The target is gamma-glutamylcyclotransferase from Pseudogymnoascus.

Target sequence: MGTPLTTPSPPKQTLYFAYGSNLSPTQMHSRCPSSPLHARPLATLPNHEWFIGERGYANIRPCPGREVVGLLYVMDERDEGGLDRAEGVPWAYERWGMDVFVRGEGKDGEGDGEGEGGGEGRGGEGMVRVLVYVDPRRGRGRASGEYIERLRRGREESGRLGLVVGDTWGEGWDGE

Starting antibody Fv, numbered sequentially along each chain: VH: DVQLQESGPSLVKPSQTLSLTCSVTGDSISNNYWSWIRKFPGNRLEYMGYVDRSGSAYYNPSLKSRISITRDTSKNQYYLDLNSVTTEDTATYYCANLRKGYWGQGTLVTVSA VL: DIVLTQSPATLSVTPGNSVSLSCRASQSIDTDLHWYQQKSHESPRLLIKFAKMSMSGIPSRFSGSGSGTDFTLSINSVETEDFGMYFCQQSKQEPLTFGGGTKLEIK

Predicted structure:
């Protein structure tokens, strides 16, 4: 489950989970030039679903049994203010803390190896706490053609990194 | 229905602290973001800041050294303190929830010797 | 700070005619622009949020459009109750800022 974040006092860098147009590392670099992809950038947010919200932008909401896939970035504190502005915080999106699974790797490398370390029993060894931007309005809307194109680019670019969005965005996200 | 009501003095002397209270009914102040806005003579609106769900505040940098926004969840109230006022702080002060579009009716505060 | 420039400053209209009010931002704010009406002795009333999303209870003659830097509030067939001040406000970047307003008055 996610919790709203207040002004955190992190001693270290913040991990950011992107699930919308920032699935394009090109766009993300333009916005946040000091905040690279995490070394293991592929991640899954459990028990949430992806949709186009009322403002016409990507959003997520709790939904048992569904999942949202995305990319992890290591946020430089110089870029956090700029990212918050790009996300219209707190009036458009809010900052939330959530736990995501790092895809493709467990404690033992291949992720699905012998798994003898008891990963689930050790409280999310494959899970990390991340910053996520969430719109509290849960109604559905329609994206502009311009935004749809940015989503397509994010899908394409993240796909080259191995992210498989599949059918997790559902039907109709692109106006079809 | 959610209602916001400002209360406090209508007259404050220069160099003093302007203190206002916003009383909220119909919703818990710990569930949302609560702002102060003021309107100067001549119809210019200025956003002053907000208090968030945790009680942390953001302030317009133009007021940063003089402003404090706080809350009391047990009374369902939040507050504005503006220090070292001058006649240029004369305005109608509103409390508001800008995300929902709820505004108080406003209170005129005159700063005059 | 993001500056919002509203034009015209005053707009005189005969009831029944349609008008458009302009708000221009000093930099892109995507669709994070909101429109308020304020009549004499009243609090601001949120009409339109996020450029084009009408608030519940707002007459359909009010509509919003635009994105980026150029935004418009349209009032089709102005009614006598519509006269007053209109403000735009951006929420893309702190501090939030308001436009200087357009006074809509009877011709």

All structures and outcomes here are computed predictions, and none has been tested experimentally.

The first step puts phenylalanine in place of heavy-chain Tyr33, glutamate in place of heavy-chain Arg99 and serine in place of light-chain Lys92. Tyr33 lies against target Pro90 and Trp91, Arg99 contacts Trp91 and forms a salt bridge with target Glu94, and Lys92 hydrogen-bonds to the target's Ala86 backbone. The predicted effect is strongly negative, with no reliable binding mode. Placing an acid opposite Glu94 is a likely cause, though the three replacements cannot be separated.

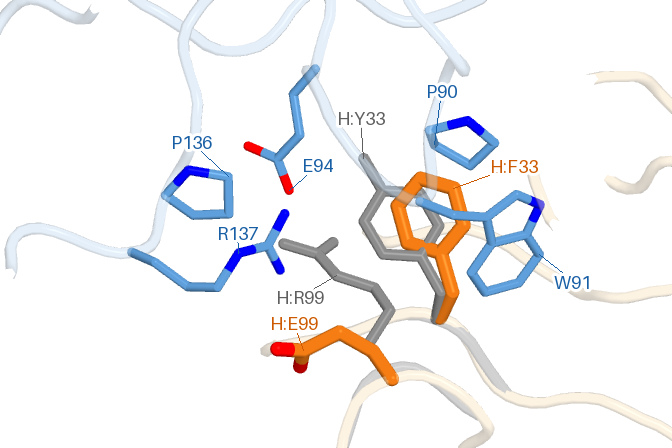
Heavy-chain glutamate 99 and phenylalanine 33 overlaid on the earlier pose near target Pro90, Trp91 and Glu94, with old side chains gray, new ones orange and target residues blue. The close-ups each come from a single predicted structure, whose polar contacts are dashed; only those that persist from model to model count as bonds in the text.

Next, histidine goes in place of heavy-chain Asp52, which grazes target Thr6, and methionine in place of heavy-chain Arg53, another salt-bridge partner of target Glu94. This has a large negative predicted effect, and the antibody cannot be placed with confidence. Methionine's inability to pair with the carboxylate may be responsible.

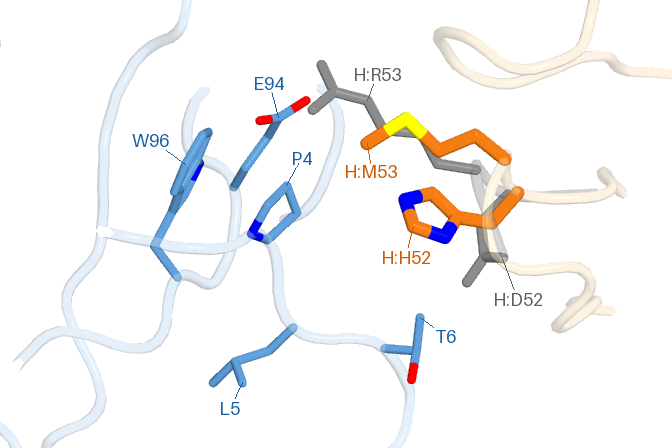
Heavy-chain methionine 53 and histidine 52 overlaid on the earlier pose near target Thr6 and Glu94.

Again from the start, glycine is tried in place of heavy-chain Arg99, serine in place of light-chain Asp30 and valine in place of light-chain Leu96. Arg99 meets target Trp91 and Glu94, Asp30 brushes Tyr57, and Leu96 rests on Trp91. The predicted effect is negative. The pose changes, and of the three new residues only valine keeps a steady contact, with Trp91. Losing the long, basic side chain at 99 plausibly removes an anchor.

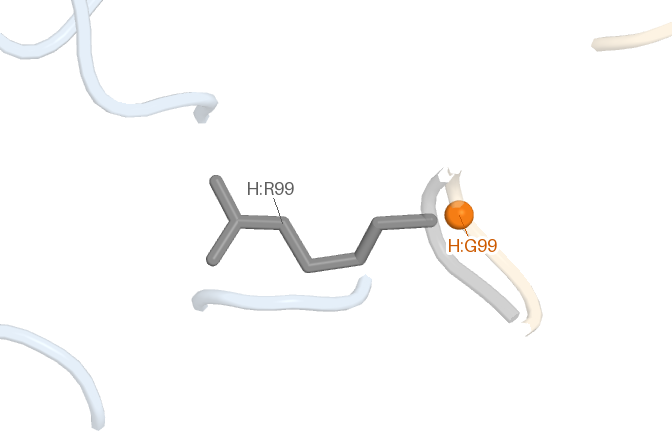
Glycine in place of heavy-chain Arg99, with the old binder overlaid on the new pose.

Three heavy-chain replacements follow: isoleucine in place of Ser35, leucine in place of Tyr50 and threonine in place of Leu98. All three originals touch target Trp91, Ser35 only lightly, and Tyr50 also covers Pro90. The result is a sharply negative predicted effect, without a dependable pose. Reshaping several walls around the tryptophan at once probably spoils its fit.

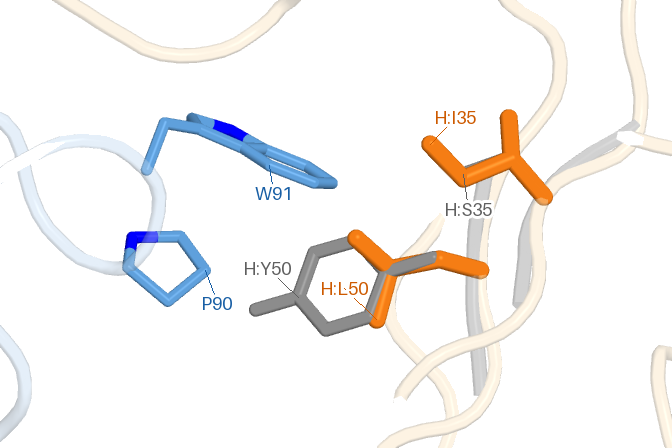
Heavy-chain leucine 50 and isoleucine 35 overlaid on the earlier pose beside target Pro90 and Trp91.

On the light chain, tyrosine goes in place of Phe50, which sits against target Arg55, Ala92 and Arg137, and aspartate in place of Lys92, the partner of the Ala86 backbone. Here the predicted effect is heavily negative, and no convincing complex forms. The added hydroxyl may be hard to accommodate, or the acid may sit poorly near backbone oxygens.

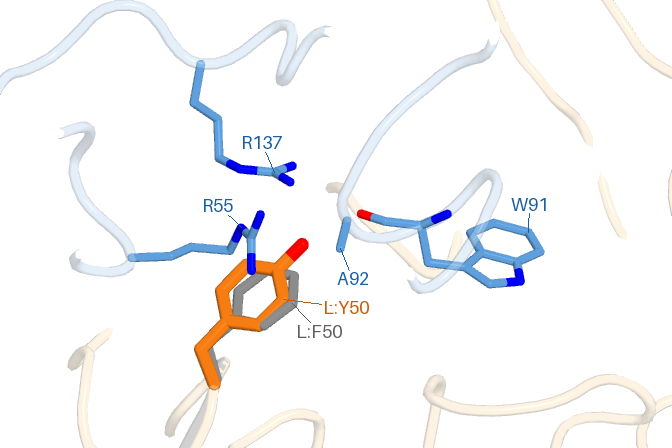
Light-chain tyrosine 50 overlaid on the earlier pose near target Arg55, Ala92 and Arg137.

Another step combines phenylalanine in place of heavy-chain Tyr33, the neighbor of target Pro90 and Trp91, with lysine in place of heavy-chain Arg99. That arginine contacts target Trp91 and Glu94 but also lies near the like-charged Arg137. The predicted effect is positive, making this the running best. Phe33 contacts Pro90 and Glu94, while Lys99 keeps both of arginine's partners, hydrogen-bonds to the Pro90 backbone and no longer crowds Arg137. A more compact cation seems to suit this spot, although the credit is shared. Phe33 is evidently tolerated, which shifts suspicion in the first step onto the other replacements.

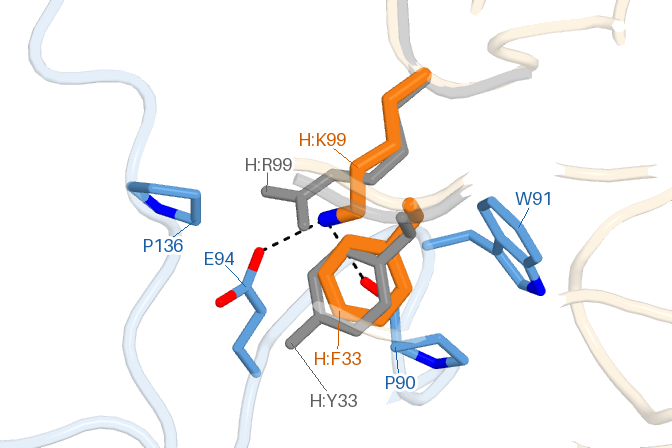
Heavy-chain lysine 99 and phenylalanine 33 with target Pro90, Trp91 and Glu94.

That design then receives lysine in place of heavy-chain Tyr50, phenylalanine in place of heavy-chain Leu98 and histidine in place of light-chain Gln93. Tyr50 covers target Pro90 and Trp91, Leu98 touches Trp91, and Gln93 leans on Arg85. A strongly negative predicted effect follows, with the pose left uncertain. A flexible, charged chain is probably a poor substitute for an aromatic face against two rings.

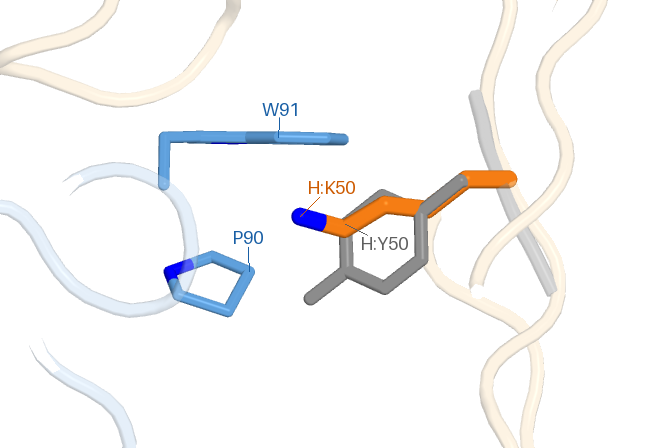
Heavy-chain lysine 50 overlaid on the earlier pose beside target Pro90 and Trp91.

The next step tries methionine in place of light-chain Asp30, which skims target Tyr57 and Ala86, and isoleucine in place of light-chain Lys92, still bonded to the Ala86 backbone. Its predicted effect is negative. The antibody shifts, with Met30 meeting Arg55 and Ile92 finding no stable partner. Perhaps nothing here compensates for the lost hydrogen bond.

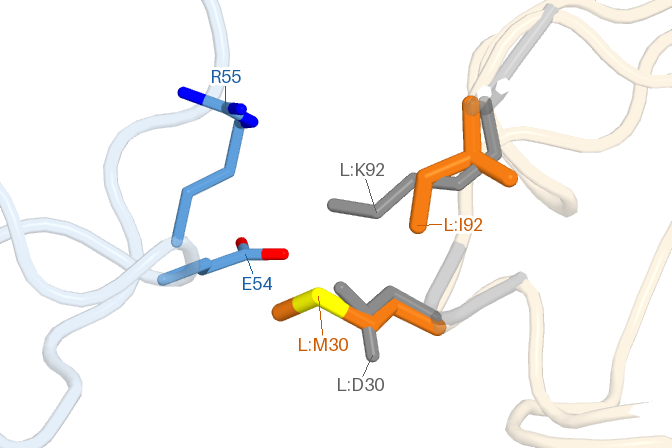
Light-chain isoleucine 92 and methionine 30 near target Glu54 and Arg55, with the old binder overlaid on the new pose.

Isoleucine in place of light-chain Lys92 is then combined with leucine in place of light-chain Ser91 and phenylalanine in place of light-chain His34. Lys92 holds target Ala86, Ser91 contacts Trp91, and His34 has no consistent target contact. The predicted effect is positive, and all three enter the running best. Leu91 presses on Trp91, Ile92 makes only glancing contacts, and Phe34 stays off the target.

The surroundings adjust too. Light-chain Asp30 settles on target Tyr57, Thr31 hydrogen-bonds to the Arg55 backbone, and Asp32 forms a salt bridge with Arg55. Heavy-chain Leu98 leaves Trp91, while light-chain Phe50 and Met53 lose Ala92 and Arg55, respectively. More nonpolar surface against the tryptophan and a better hold on Arg55 may together outweigh these losses.

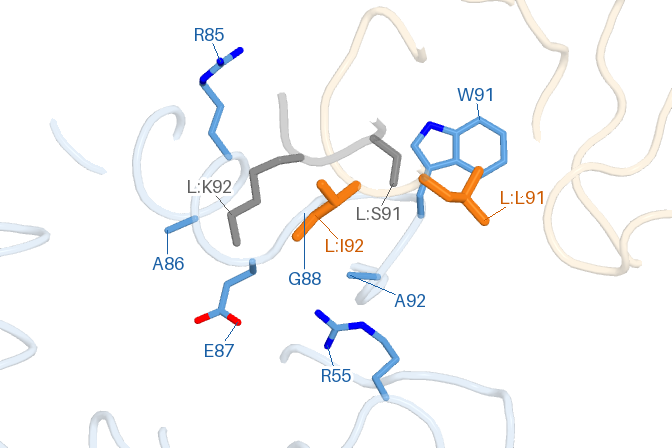
Light-chain isoleucine 92 and leucine 91 near target Arg55, Ala86, Gly88 and Trp91.

Now aspartate goes in place of heavy-chain Ser54, which touches target Thr6, and isoleucine in place of light-chain Thr31, the partner of the Arg55 backbone. The predicted effect is neutral, so neither is kept. Asp54 gains a hydrogen bond to Thr6 and light-chain Asp30 gains one to Tyr57, while Ile31 merely rests against Arg55. The gains and the lost bond may cancel.

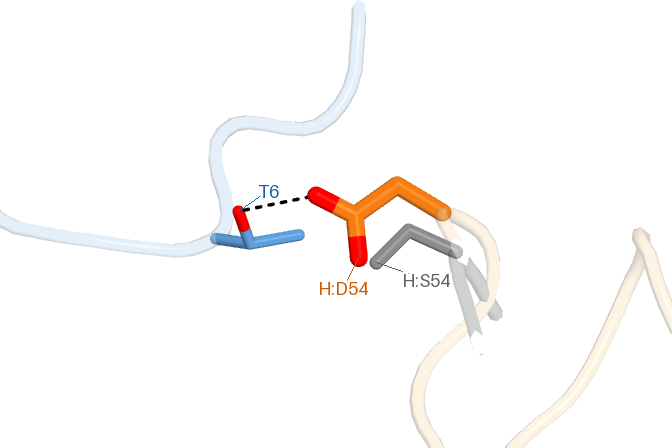
Aspartate in place of heavy-chain Ser54, beside target Thr6.

Serine in place of heavy-chain Arg53 is paired with histidine in place of light-chain Met53. The arginine bridges to target Glu94, and the methionine contacts Glu54. This time the predicted effect is negative. Ser53 makes no lasting contact, and although His53 hydrogen-bonds to the Glu54 backbone, light-chain Asp30 and Thr31 let go of Tyr57 and Arg55. Both variants lacking Arg53 fare worse, suggesting that its salt bridge matters.

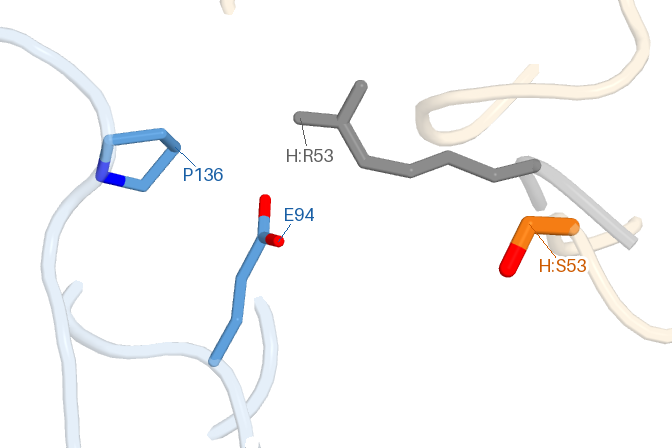
Serine in place of heavy-chain Arg53, near target Glu94 and Pro136.

A further step puts threonine in place of heavy-chain Ser35, at the edge of target Trp91, and methionine in place of light-chain Asp30, which now pairs with Arg55 and touches Tyr57. The pair has a positive predicted effect and joins the running best. Thr35 makes fuller contact with Trp91, probably through its extra methyl group, and Met30 lies against Tyr57. Light-chain Asp32 still pairs with Arg55, which may make the acid at 30 dispensable. Met30 also appears in an earlier, poorer variant, so its value may depend on context.

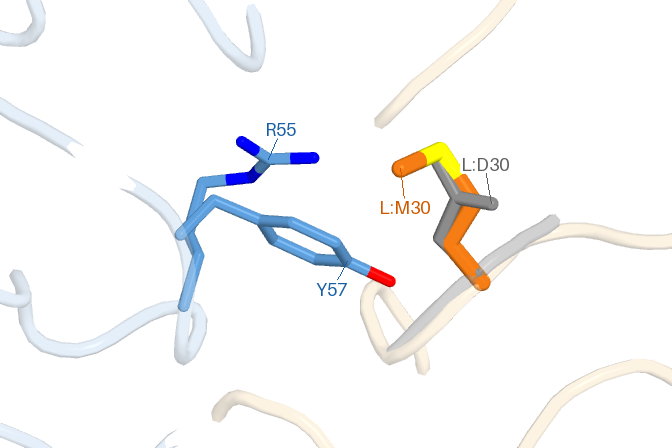
Methionine in place of light-chain Asp30, beside target Arg55 and Tyr57.

Leucine is then tried in place of heavy-chain Tyr58, which grazes target Thr7, along with aspartate in place of light-chain Ile92, loosely adjacent to Arg55, Gly88, Trp91 and Ala92. The predicted effect is severely negative, leaving no trustworthy pose. Such light contacts explain little, but both variants with aspartate at 92 lose the pose, hinting that an acid is unwelcome there.

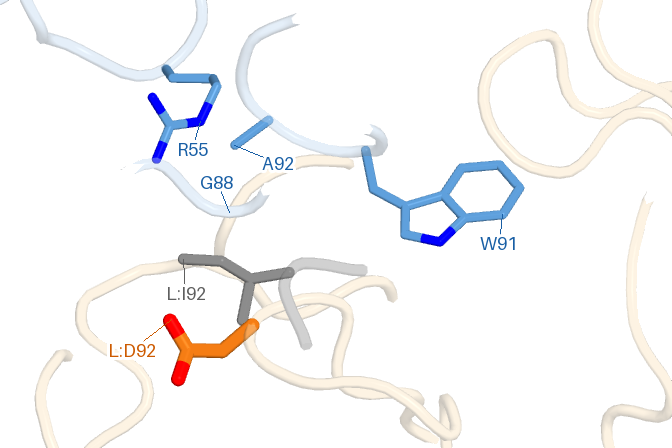
Light-chain aspartate 92 overlaid on the earlier pose near target Arg55, Gly88, Trp91 and Ala92.

In the light chain, leucine goes in place of Phe50, which spans target Glu54, Arg55 and Arg137, and aspartate in place of Leu96, next to Trp91. Together they have a large negative predicted effect, and the binding mode becomes unclear. Burying a carboxylate against tryptophan is likely costly, and leucine lacks a flat face for the arginines.

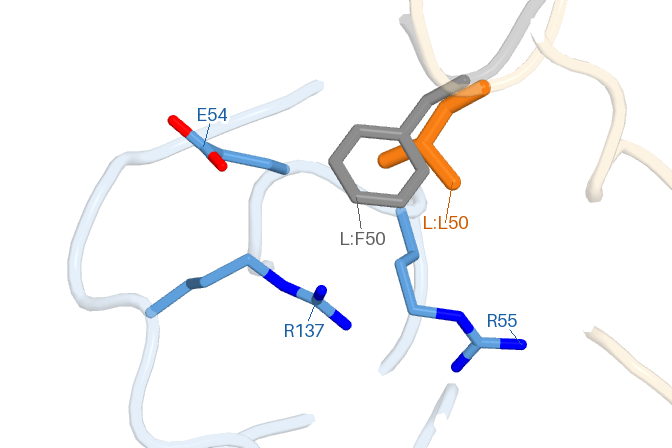
Light-chain leucine 50 overlaid on the earlier pose near target Glu54, Arg55 and Arg137.

The best design overall carries heavy-chain Phe33, Thr35 and Lys99 with light-chain Met30, Phe34, Leu91 and Ile92. Its interface is modelled with confidence and is predicted to be far better than the starting one.

Final sequences: VH: DVQLQESGPSLVKPSQTLSLTCSVTGDSISNNFWTWIRKFPGNRLEYMGYVDRSGSAYYNPSLKSRISITRDTSKNQYYLDLNSVTTEDTATYYCANLKKGYWGQGTLVTVSA VL: DIVLTQSPATLSVTPGNSVSLSCRASQSIMTDLFWYQQKSHESPRLLIKFAKMSMSGIPSRFSGSGSGTDFTLSINSVETEDFGMYFCQQLIQEPLTFGGGTKLEIK

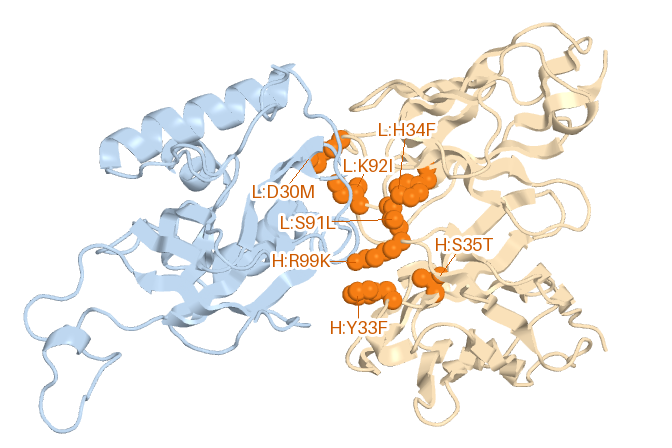
The whole final complex, with the target pale blue, the binder pale orange and side chains that differ from the start as orange spheres.

The predictions favor a snug, mostly nonpolar pocket around target Pro90 and Trp91. It is built from aromatic heavy-chain Phe33 and Tyr50, small heavy-chain Thr35, and light-chain Leu91 and Leu96, with a hydrogen bond to Trp91 from light-chain Glu94. The target's own Glu94 is best met by two cations, heavy-chain Arg53 and Lys99. Around target Glu54, Arg55 and Tyr57, the favored light chain offers Asp32 and framework Lys49 for salt bridges, Thr31 for a backbone hydrogen bond, and Met30, Phe50 and Met53 for packing.

The changes to avoid, each seen only alongside others, are removing the positive charge at heavy-chain 53 or 99, losing the ring at heavy-chain 50, replacing light-chain Phe50 even with tyrosine, and putting an acid at light-chain 92 or 96.